# Mutating a nanobody against a cytokinin riboside 5'-monophosphate phosphoribohydrolase

The target is a cytokinin riboside 5'-monophosphate phosphoribohydrolase from Veillonellaceae, or possibly one domain of it.

Target sequence: MTQPKTITVYCGSRPGKRKEYAQFAAEFGSRLGREGYAMLFGGGRLGLMGVTADAALAAGATVTGIIPEVFVDKEQAHTGVSHLEVVKDMNVRKKKLIQLGDAFVILPGGFGTLEEFADTADWIHIYQQSNRPVIVANICGLYDPLKTLIRTYMEEGFMDRDEWSNLHFCTTSDQIFSILRESLTDGDVK

Starting nanobody (VHH): QVQLQESGGGLVQAGGSLRLSCAASGTTSDIWGAGWYRQAPGKEREFVATIYLEVIILYADSVKGRFTISRDNAKNTVYLQMNSLKPEDTAVYYCAVTFYDDVDRAYWGQGTQVTVSS

Co-folded model of the target and the binder:
């Protein structure tokens, strides 16, 4: 009856300087598999992308990568994932990552991860798809400035809080998976 | 120039053991992450085991309980202890390593053949 819900994960292709980033990525990936979710991501093997994908695979999750042709050399693509879809360019990759995810989790990362967060959050808002949660894993305070910026947007009238109820900032995996379970209930009728 | 020297492969009877080594030279940086992958003839390369930060250790289901990945920081070397080997483990085994001073690049060994006879 139920297909596993697909979680699109955005994270850094670099490990970052704090070991807590990789430790959380492994914890999150492992729990994603244990709780029966499928994982969708950008298909790279470096940094936190590799850690998260490996942890999800080790926990029995189906892991799908979407990677542009230009990055499918032996040094970037994660050929150990369950499915690797090669697409022609970054625009096709970004669209598929948004369209195929039931929910979105942003792990630690850099500017590319920030771009993915912004693109996804804006897409869901523009197309009024607030039933698809967008969850920022604010590990070690990395995303405190982003949280503050968004609060400022609301205070200055550029965002209405009521229109962004699907946007969450979390600091633990318990918080993240509580939101996923509540938002993505199996058998729930809409 | 970073180079990875893989060793320890060979022919072994089913139920036997092998220990693969992947020694890094040409760098003074510590290993951030490392892993072993394998490719059987006519098949795609598959994940076997990875180790990140010495404490994040992950295995494919097919090797859990039989294989152990480890590393020796002083020698910049990664190991794969393979016990209770099966004919299905026959493949070319590749190591991959990422270093703290070059996190944008994974280095790959040339592969070492493991053949498990029945």
């Amino acid at each position: 009856m139920t297909q596993p819900k697909t979680i699109t994960v955005y994270c850094g292709s670099r490990p970052g300087k704090r070991k807590e980033y990789a430790q959380f990525a492994a914890e999150f990936g492992s729990r994603l598999g244990r709780e029966g979710y499928a994982m969708l991501f950008g298909g790279g093997r470096l940094g936190l992308m590799g850690v998260t994908a490996d942890a999800a695979l080790a926990a029995g999750a189906t892991v799908t990568g979407i990677i542009p042709e230009v990055f499918v050399d032996k040094e970037q693509a994660h050929t150990g994932v369950s499915h690797l879809e090669v697409v022609k360019d970054m625009n096709v990759r970004k669209k598929k990552l948004i369209q195929l995810g039931d929910a979105f989790v942003i792990l630690p990362g850099g500017f590319g991860t920030l771009e993915e967060f912004a693109d996804t959050a804006d897409w869901i808002h523009i197309y009024q798809q607030s039933n698809r949660p967008v969850i920022v894993a604010n590990i070690c305070g990395l995303y405190d400035p982003l949280k503050t910026l968004i609060r400022t947007y609301m205070e200055e009238g550029f965002m209405d809080r009521d229109e962004w109820s699907n946007l969450h900032f979390c600091t633990t995996s318990d918080q993240i998976f509580s939101i996923l379970r509540e938002s993505l209930t199996d058998g729930d009728v809409k | 120039q970073v180079q990875l020297q893989e060793s320890g492969g060979g022919l072994v009877q089913a139920g036997g053991s092998l220990r693969l080594s992947c020694a890094a030279s040409g760098t003074t940086s510590d290993i951030w992450g490392a892993g072993w992958y394998r490719q059987a003839p006519g098949k795609e390369r598959e994940f076997v085991a990875t180790i990140y930060l010495e404490v994040i250790i992950l295995y494919a289901d097919s090797v859990k309980g039989r294989f152990t990945i480890s590393r020796d920081n002083a020698k910049n070397t990664v190991y794969l202890q393979m016990n209770s080997l099966k004919p299905e483990d026959t493949a070319v085994y590749y190591c991959a390593v990422t270093f703290y001073d070059d996190v944008d690049r994974a280095y790959w060994g040339q592969g070492t053949q493991v053949t498990v006879s029945s």

The site combines two helical stretches, K19 to S30 and G50 to A58, with loops that include R14, P15, R45 and L46. Numbering is sequential along each chain, without an antibody scheme. The binder's CDR2 lies against the helices, while CDR3 reaches the loops.

All structures and binding outcomes here are computed predictions, with no affinity measurements behind them. Each step mutates the incumbent, the best design so far, and is compared with it.

## L53V

With L53V in CDR2, the nanobody is predicted to bind far more weakly. Leucine rests against the target's K19, whereas the valine variant cannot be placed with confidence. Valine is shorter and branches next to the backbone, so it may fail to reach the lysine's hydrocarbon stem.

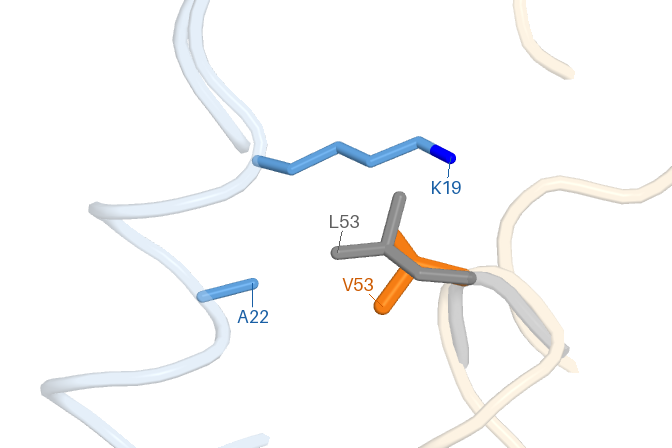
L53V near the target's K19 and A22, with the old side chain gray, the new one orange and target residues blue. Each close-up shows one of several predicted models, with close polar atoms joined by dashes; the text counts only contacts that most of the models share.

## L58T and R105H

Pairing L58T in CDR2 with R105H in CDR3 ranks much lower. L58 lies against the target's D54, A55 and A58, and R105 only grazes its L46. The variant has no reliable binding pose. A polar threonine may suit the two alanines poorly, but the mutations' effects cannot be separated.

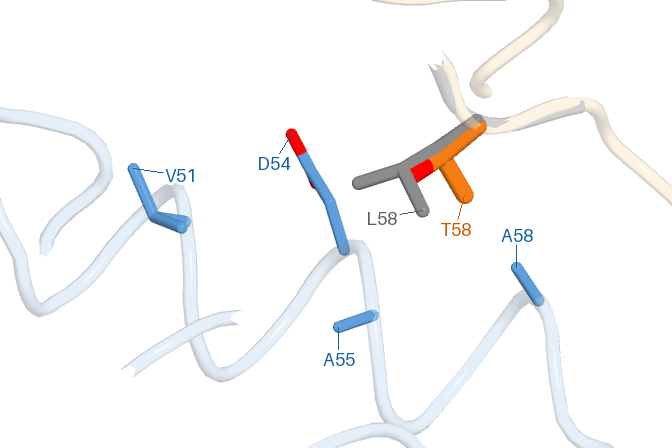
L58T, laid onto the earlier design's pose, beside the target's V51, D54, A55 and A58.

## I56H

The CDR2 mutant I56H is expected to be a much weaker binder. Isoleucine covers the target's A22, Q23 and A26, and with histidine the docking becomes uncertain. A flat, polar ring probably fits this largely nonpolar helix face badly.

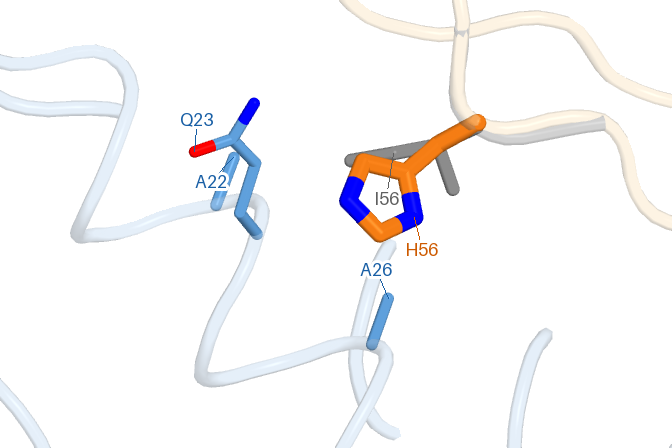
I56H, laid onto the earlier design's pose, beside the target's A22, Q23 and A26.

## V55D

V55D, also in CDR2, is predicted to bind more tightly and becomes the incumbent. Valine hardly meets the target's Q23, but aspartate forms a hydrogen bond with it. A carboxylate is a good acceptor for a glutamine amide, which plausibly explains the gain.

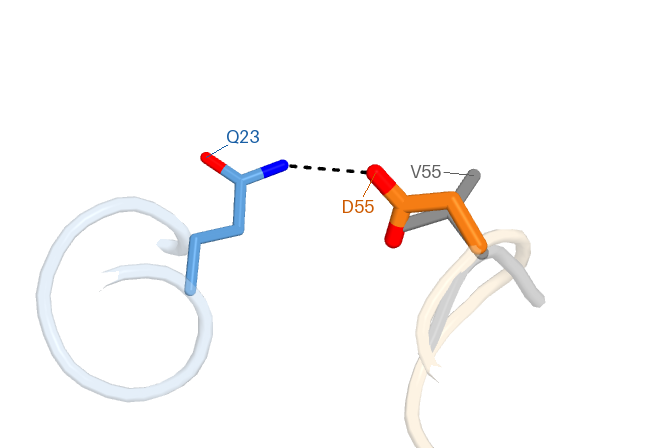
V55D beside the target's Q23.

## R105M

Changing R105 alone, to methionine, ranks lower. Arginine skims the target's L46, and methionine skims L46 and Q76. The backbone of the binder's A106 even gains a hydrogen bond to Q76, so the contacts do not explain the decline.

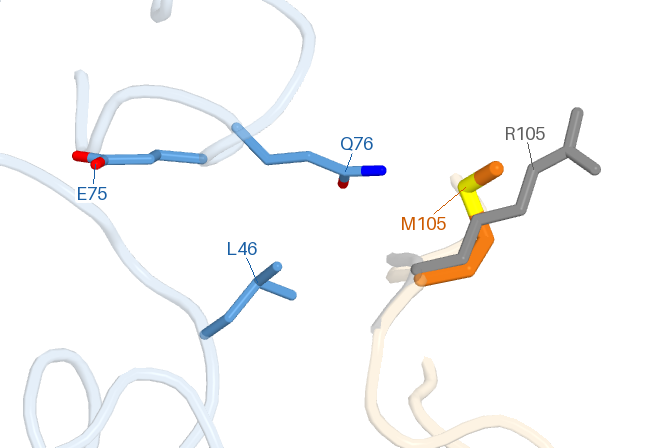
R105M with the target's L46, E75 and Q76.

## L53M and Y59M

Together, the CDR2 mutations L53M and Y59M are predicted to bind better, and both carry forward. M53 leans on the target's K19 as leucine does, and M59, like tyrosine, only brushes its A58. The binder's L58 loses its packing against A58. Methionine's long, flexible chain may suit the lysine stem, but no new contact accounts for the gain, and neither mutation can be credited alone.

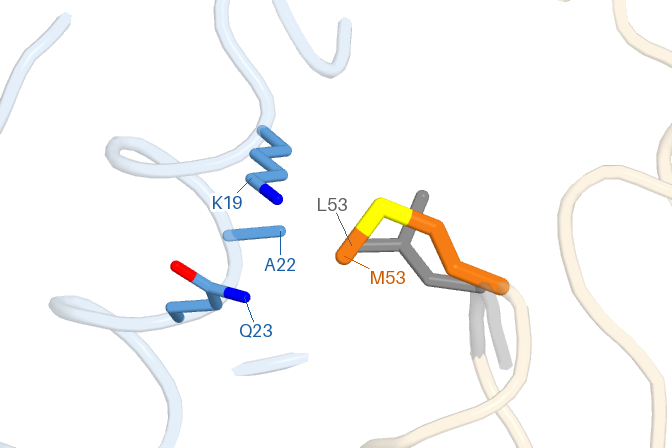
L53M with the target's K19, A22 and Q23.

## D104N

In CDR3, D104N is expected to be a weaker binder. Aspartate forms a salt bridge with the target's R14, while asparagine makes only glancing contact with S13, R14, L46 and K74. The two side chains are nearly the same size, which points to the lost charge as the cause.

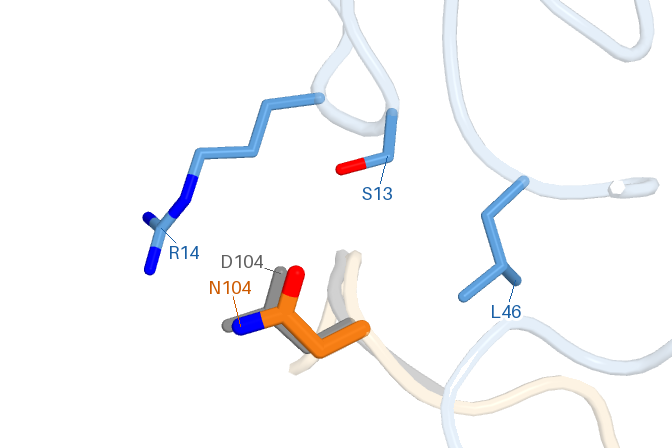
D104N among the target's S13, R14 and L46.

## M59W

The M59W variant is predicted to bind worse. Both side chains sit at the margin of the interface, scarcely reaching the target's A58. The large ring adds no packing there, and the contacts leave the loss unexplained.

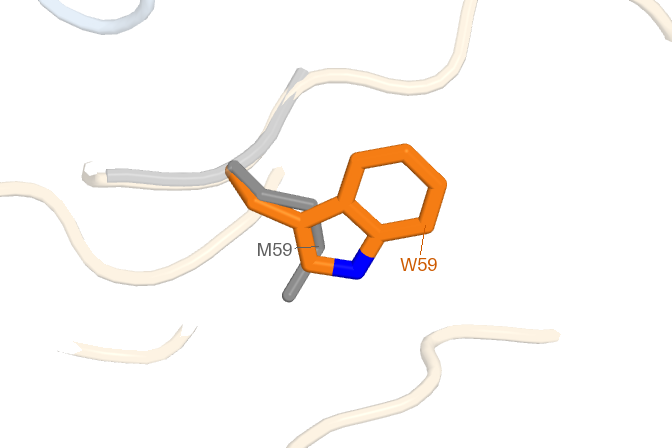
M59W, with no target residue close enough to be drawn.

## Y52H

Y52H in CDR2 ranks far lower. Tyrosine both packs against the target's V51 and D54 and hydrogen-bonds to D54. With histidine, no dependable pose emerges. Its smaller ring may be unable to provide the packing and reach the aspartate at once.

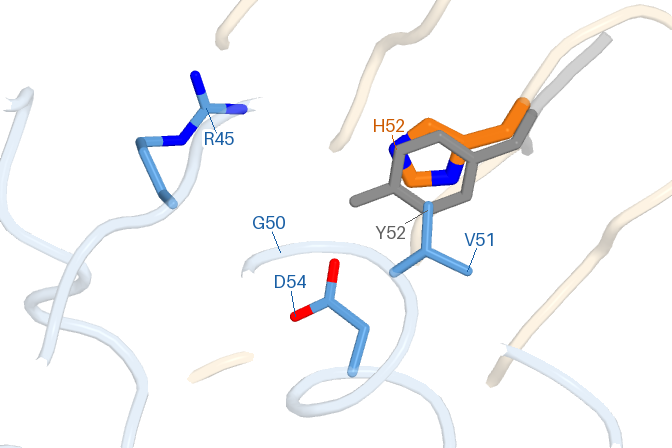
Y52H with the target's R45, G50, V51 and D54.

## A106H

A106H in CDR3 is predicted to bind more weakly. Alanine lightly touches the target's L46 and E75, whereas histidine packs against its R45 and L46 and hydrogen-bonds to that arginine. More contacts need not mean a better design: fitting the ring in may strain the loop.

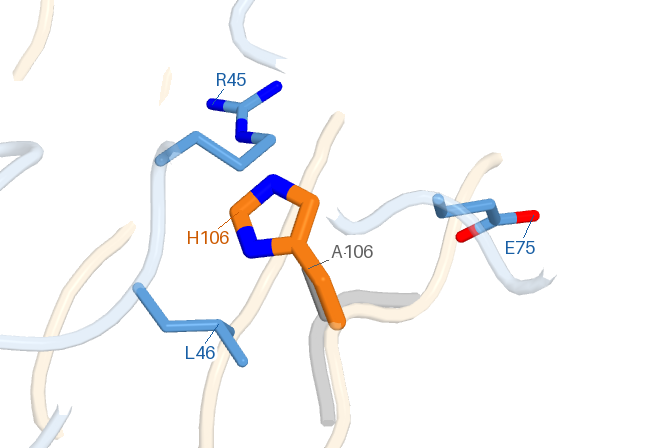
A106H beside the target's R45, L46 and E75.

## Y52K

Lysine in place of Y52 is expected to make a far weaker binder. The tyrosine's packing and hydrogen bond give way to a complex too uncertain to interpret. Lysine could in principle pair with the target's D54, but it lacks a ring to lay over V51. Together with Y52H, this suggests that tyrosine's shape and hydroxyl suit this spot particularly well.

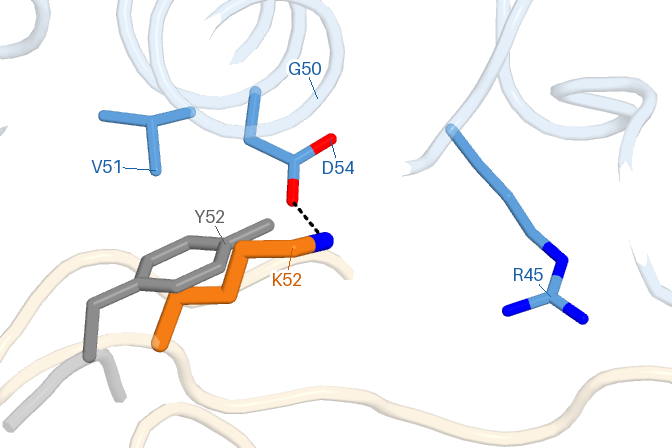
Y52K with the target's R45, G50, V51 and D54.

## D104Y

For D104Y, predicted binding is much worse. Tyrosine packs against the target's R14 and hydrogen-bonds to it, but the salt bridge is gone. As with asparagine, a neutral side chain seems a poor substitute for the charge, and the extra bulk may add to the cost.

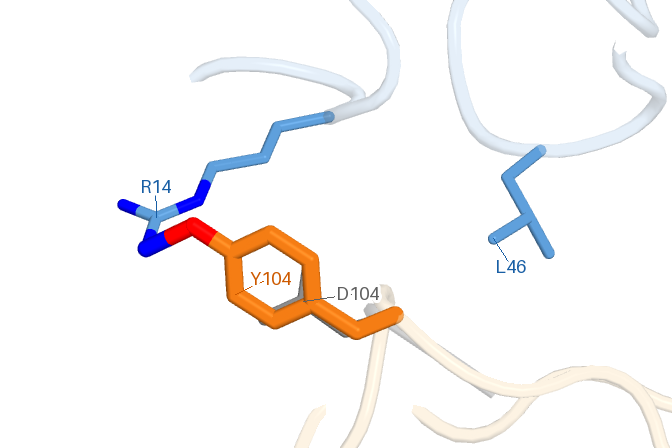
D104Y beside the target's R14 and L46.

## A106G

A106G is expected to be a stronger binder and takes over as the incumbent. Alanine's faint contacts with the target's L46 and E75 become equally faint ones with its R45 and L46, so contacts alone do not explain the gain. Given the histidine result, this position may benefit from less bulk or a freer backbone.

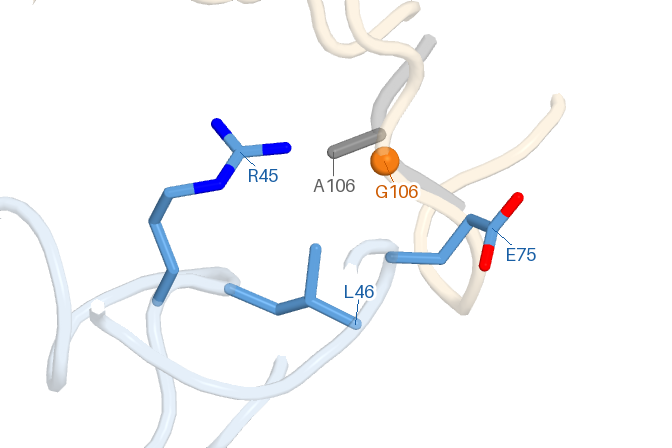
A106G beside the target's R45, L46 and E75.

## L58I and T98P

Combining L58I with T98P in CDR3 ranks far below the incumbent. L58 sits against the target's D54 and A55, and T98 just reaches its R45 and L46. The variant's position on the target is unresolved. Isoleucine shifts the side chain's branch point and proline constrains the backbone, and either could be responsible.

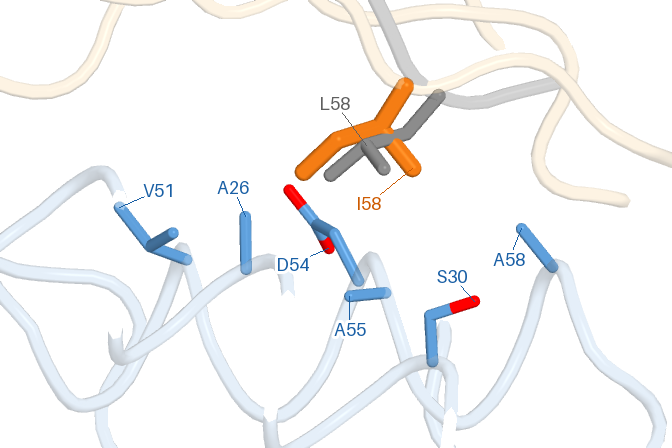
L58I with nearby target residues, including V51, D54, A55 and A58.

## G106F and Y107F

The CDR3 pair G106F and Y107F is predicted to bind far worse. F106 packs against the target's R45 and L46, which glycine only grazes, while F107 loses tyrosine's slight contact with that arginine. The binder's own R45, in the framework, also stops packing against the target's T79. The result fits a cost for bulk at 106, though Y107F may contribute.

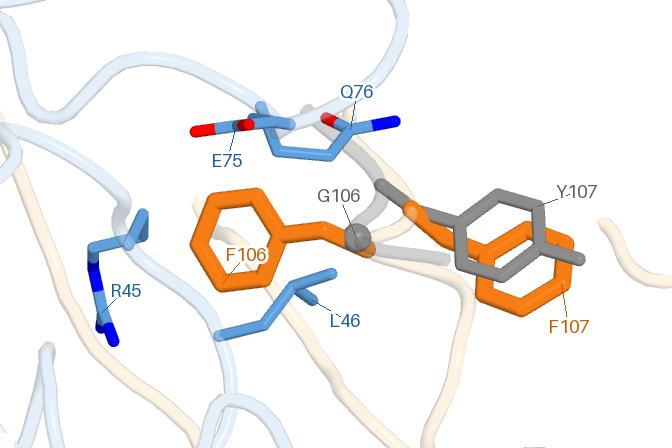
G106F and Y107F near the target's R45, L46, E75 and Q76.

## D55N and L58V

With D55N and L58V, the design is predicted to bind much more weakly. The hydrogen bond to the target's Q23 disappears, and asparagine finds no steady partner. V58 still meets the target's D54 and A55, but the binder's T50 and Y52 lose their packing on D54, and I56 loses A26. CDR2 appears to sit less snugly, through either mutation or both.

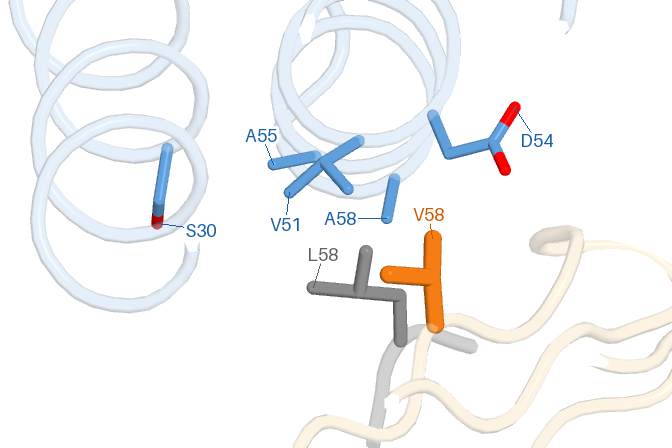
L58V with the target's S30, V51, D54, A55 and A58.

## What this target wants from a binder

The best design carries L53M, V55D, Y59M and A106G. It ranks far higher than the starting nanobody, and its interface is predicted with confidence.

Final sequence: QVQLQESGGGLVQAGGSLRLSCAASGTTSDIWGAGWYRQAPGKEREFVATIYMEDIILMADSVKGRFTISRDNAKNTVYLQMNSLKPEDTAVYYCAVTFYDDVDRGYWGQGTQVTVSS

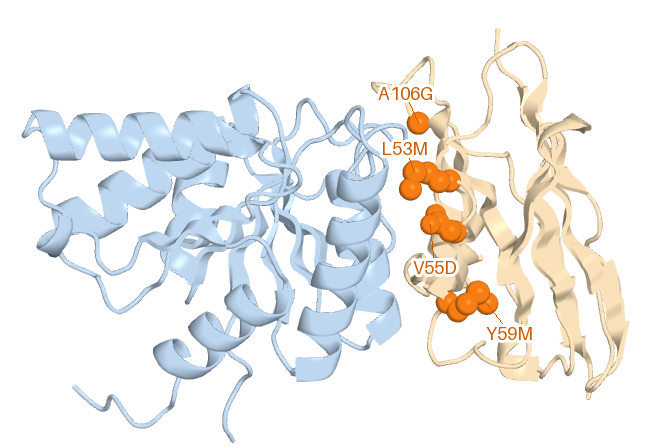
The final complex, with the target pale blue, the binder pale orange and the side chains that differ from the start as orange spheres.

The target's D54 is a hub, hydrogen-bonded by the binder's Y37, T50 and Y52 and flanked by its F47. The binder's W32 covers the target's P15, G47 and V51, V103 meets R14 and P15, K64 bonds to the backbone of A58, and W108 rests on the target's R45. Of these binder positions only 52 is varied, so the others' preferences remain untested.

Along the helices, the predictions favor tyrosine at binder position 52, methionine or leucine at 53 against the target's K19, and nonpolar isoleucine at 56. Leucine is the safest choice at 58, although its replacements all come with a second mutation. They also favor two aspartates, at 55 for the target's Q23 and at 104 for its R14. Near the edges, they prefer glycine at 106, and methionine over tryptophan at 59.

The predictions argue against shortening 53 to valine, putting histidine at 52 or 56 or lysine at 52, neutralizing 104, swapping R105 for methionine, and placing a ring at 106, even when it adds contacts.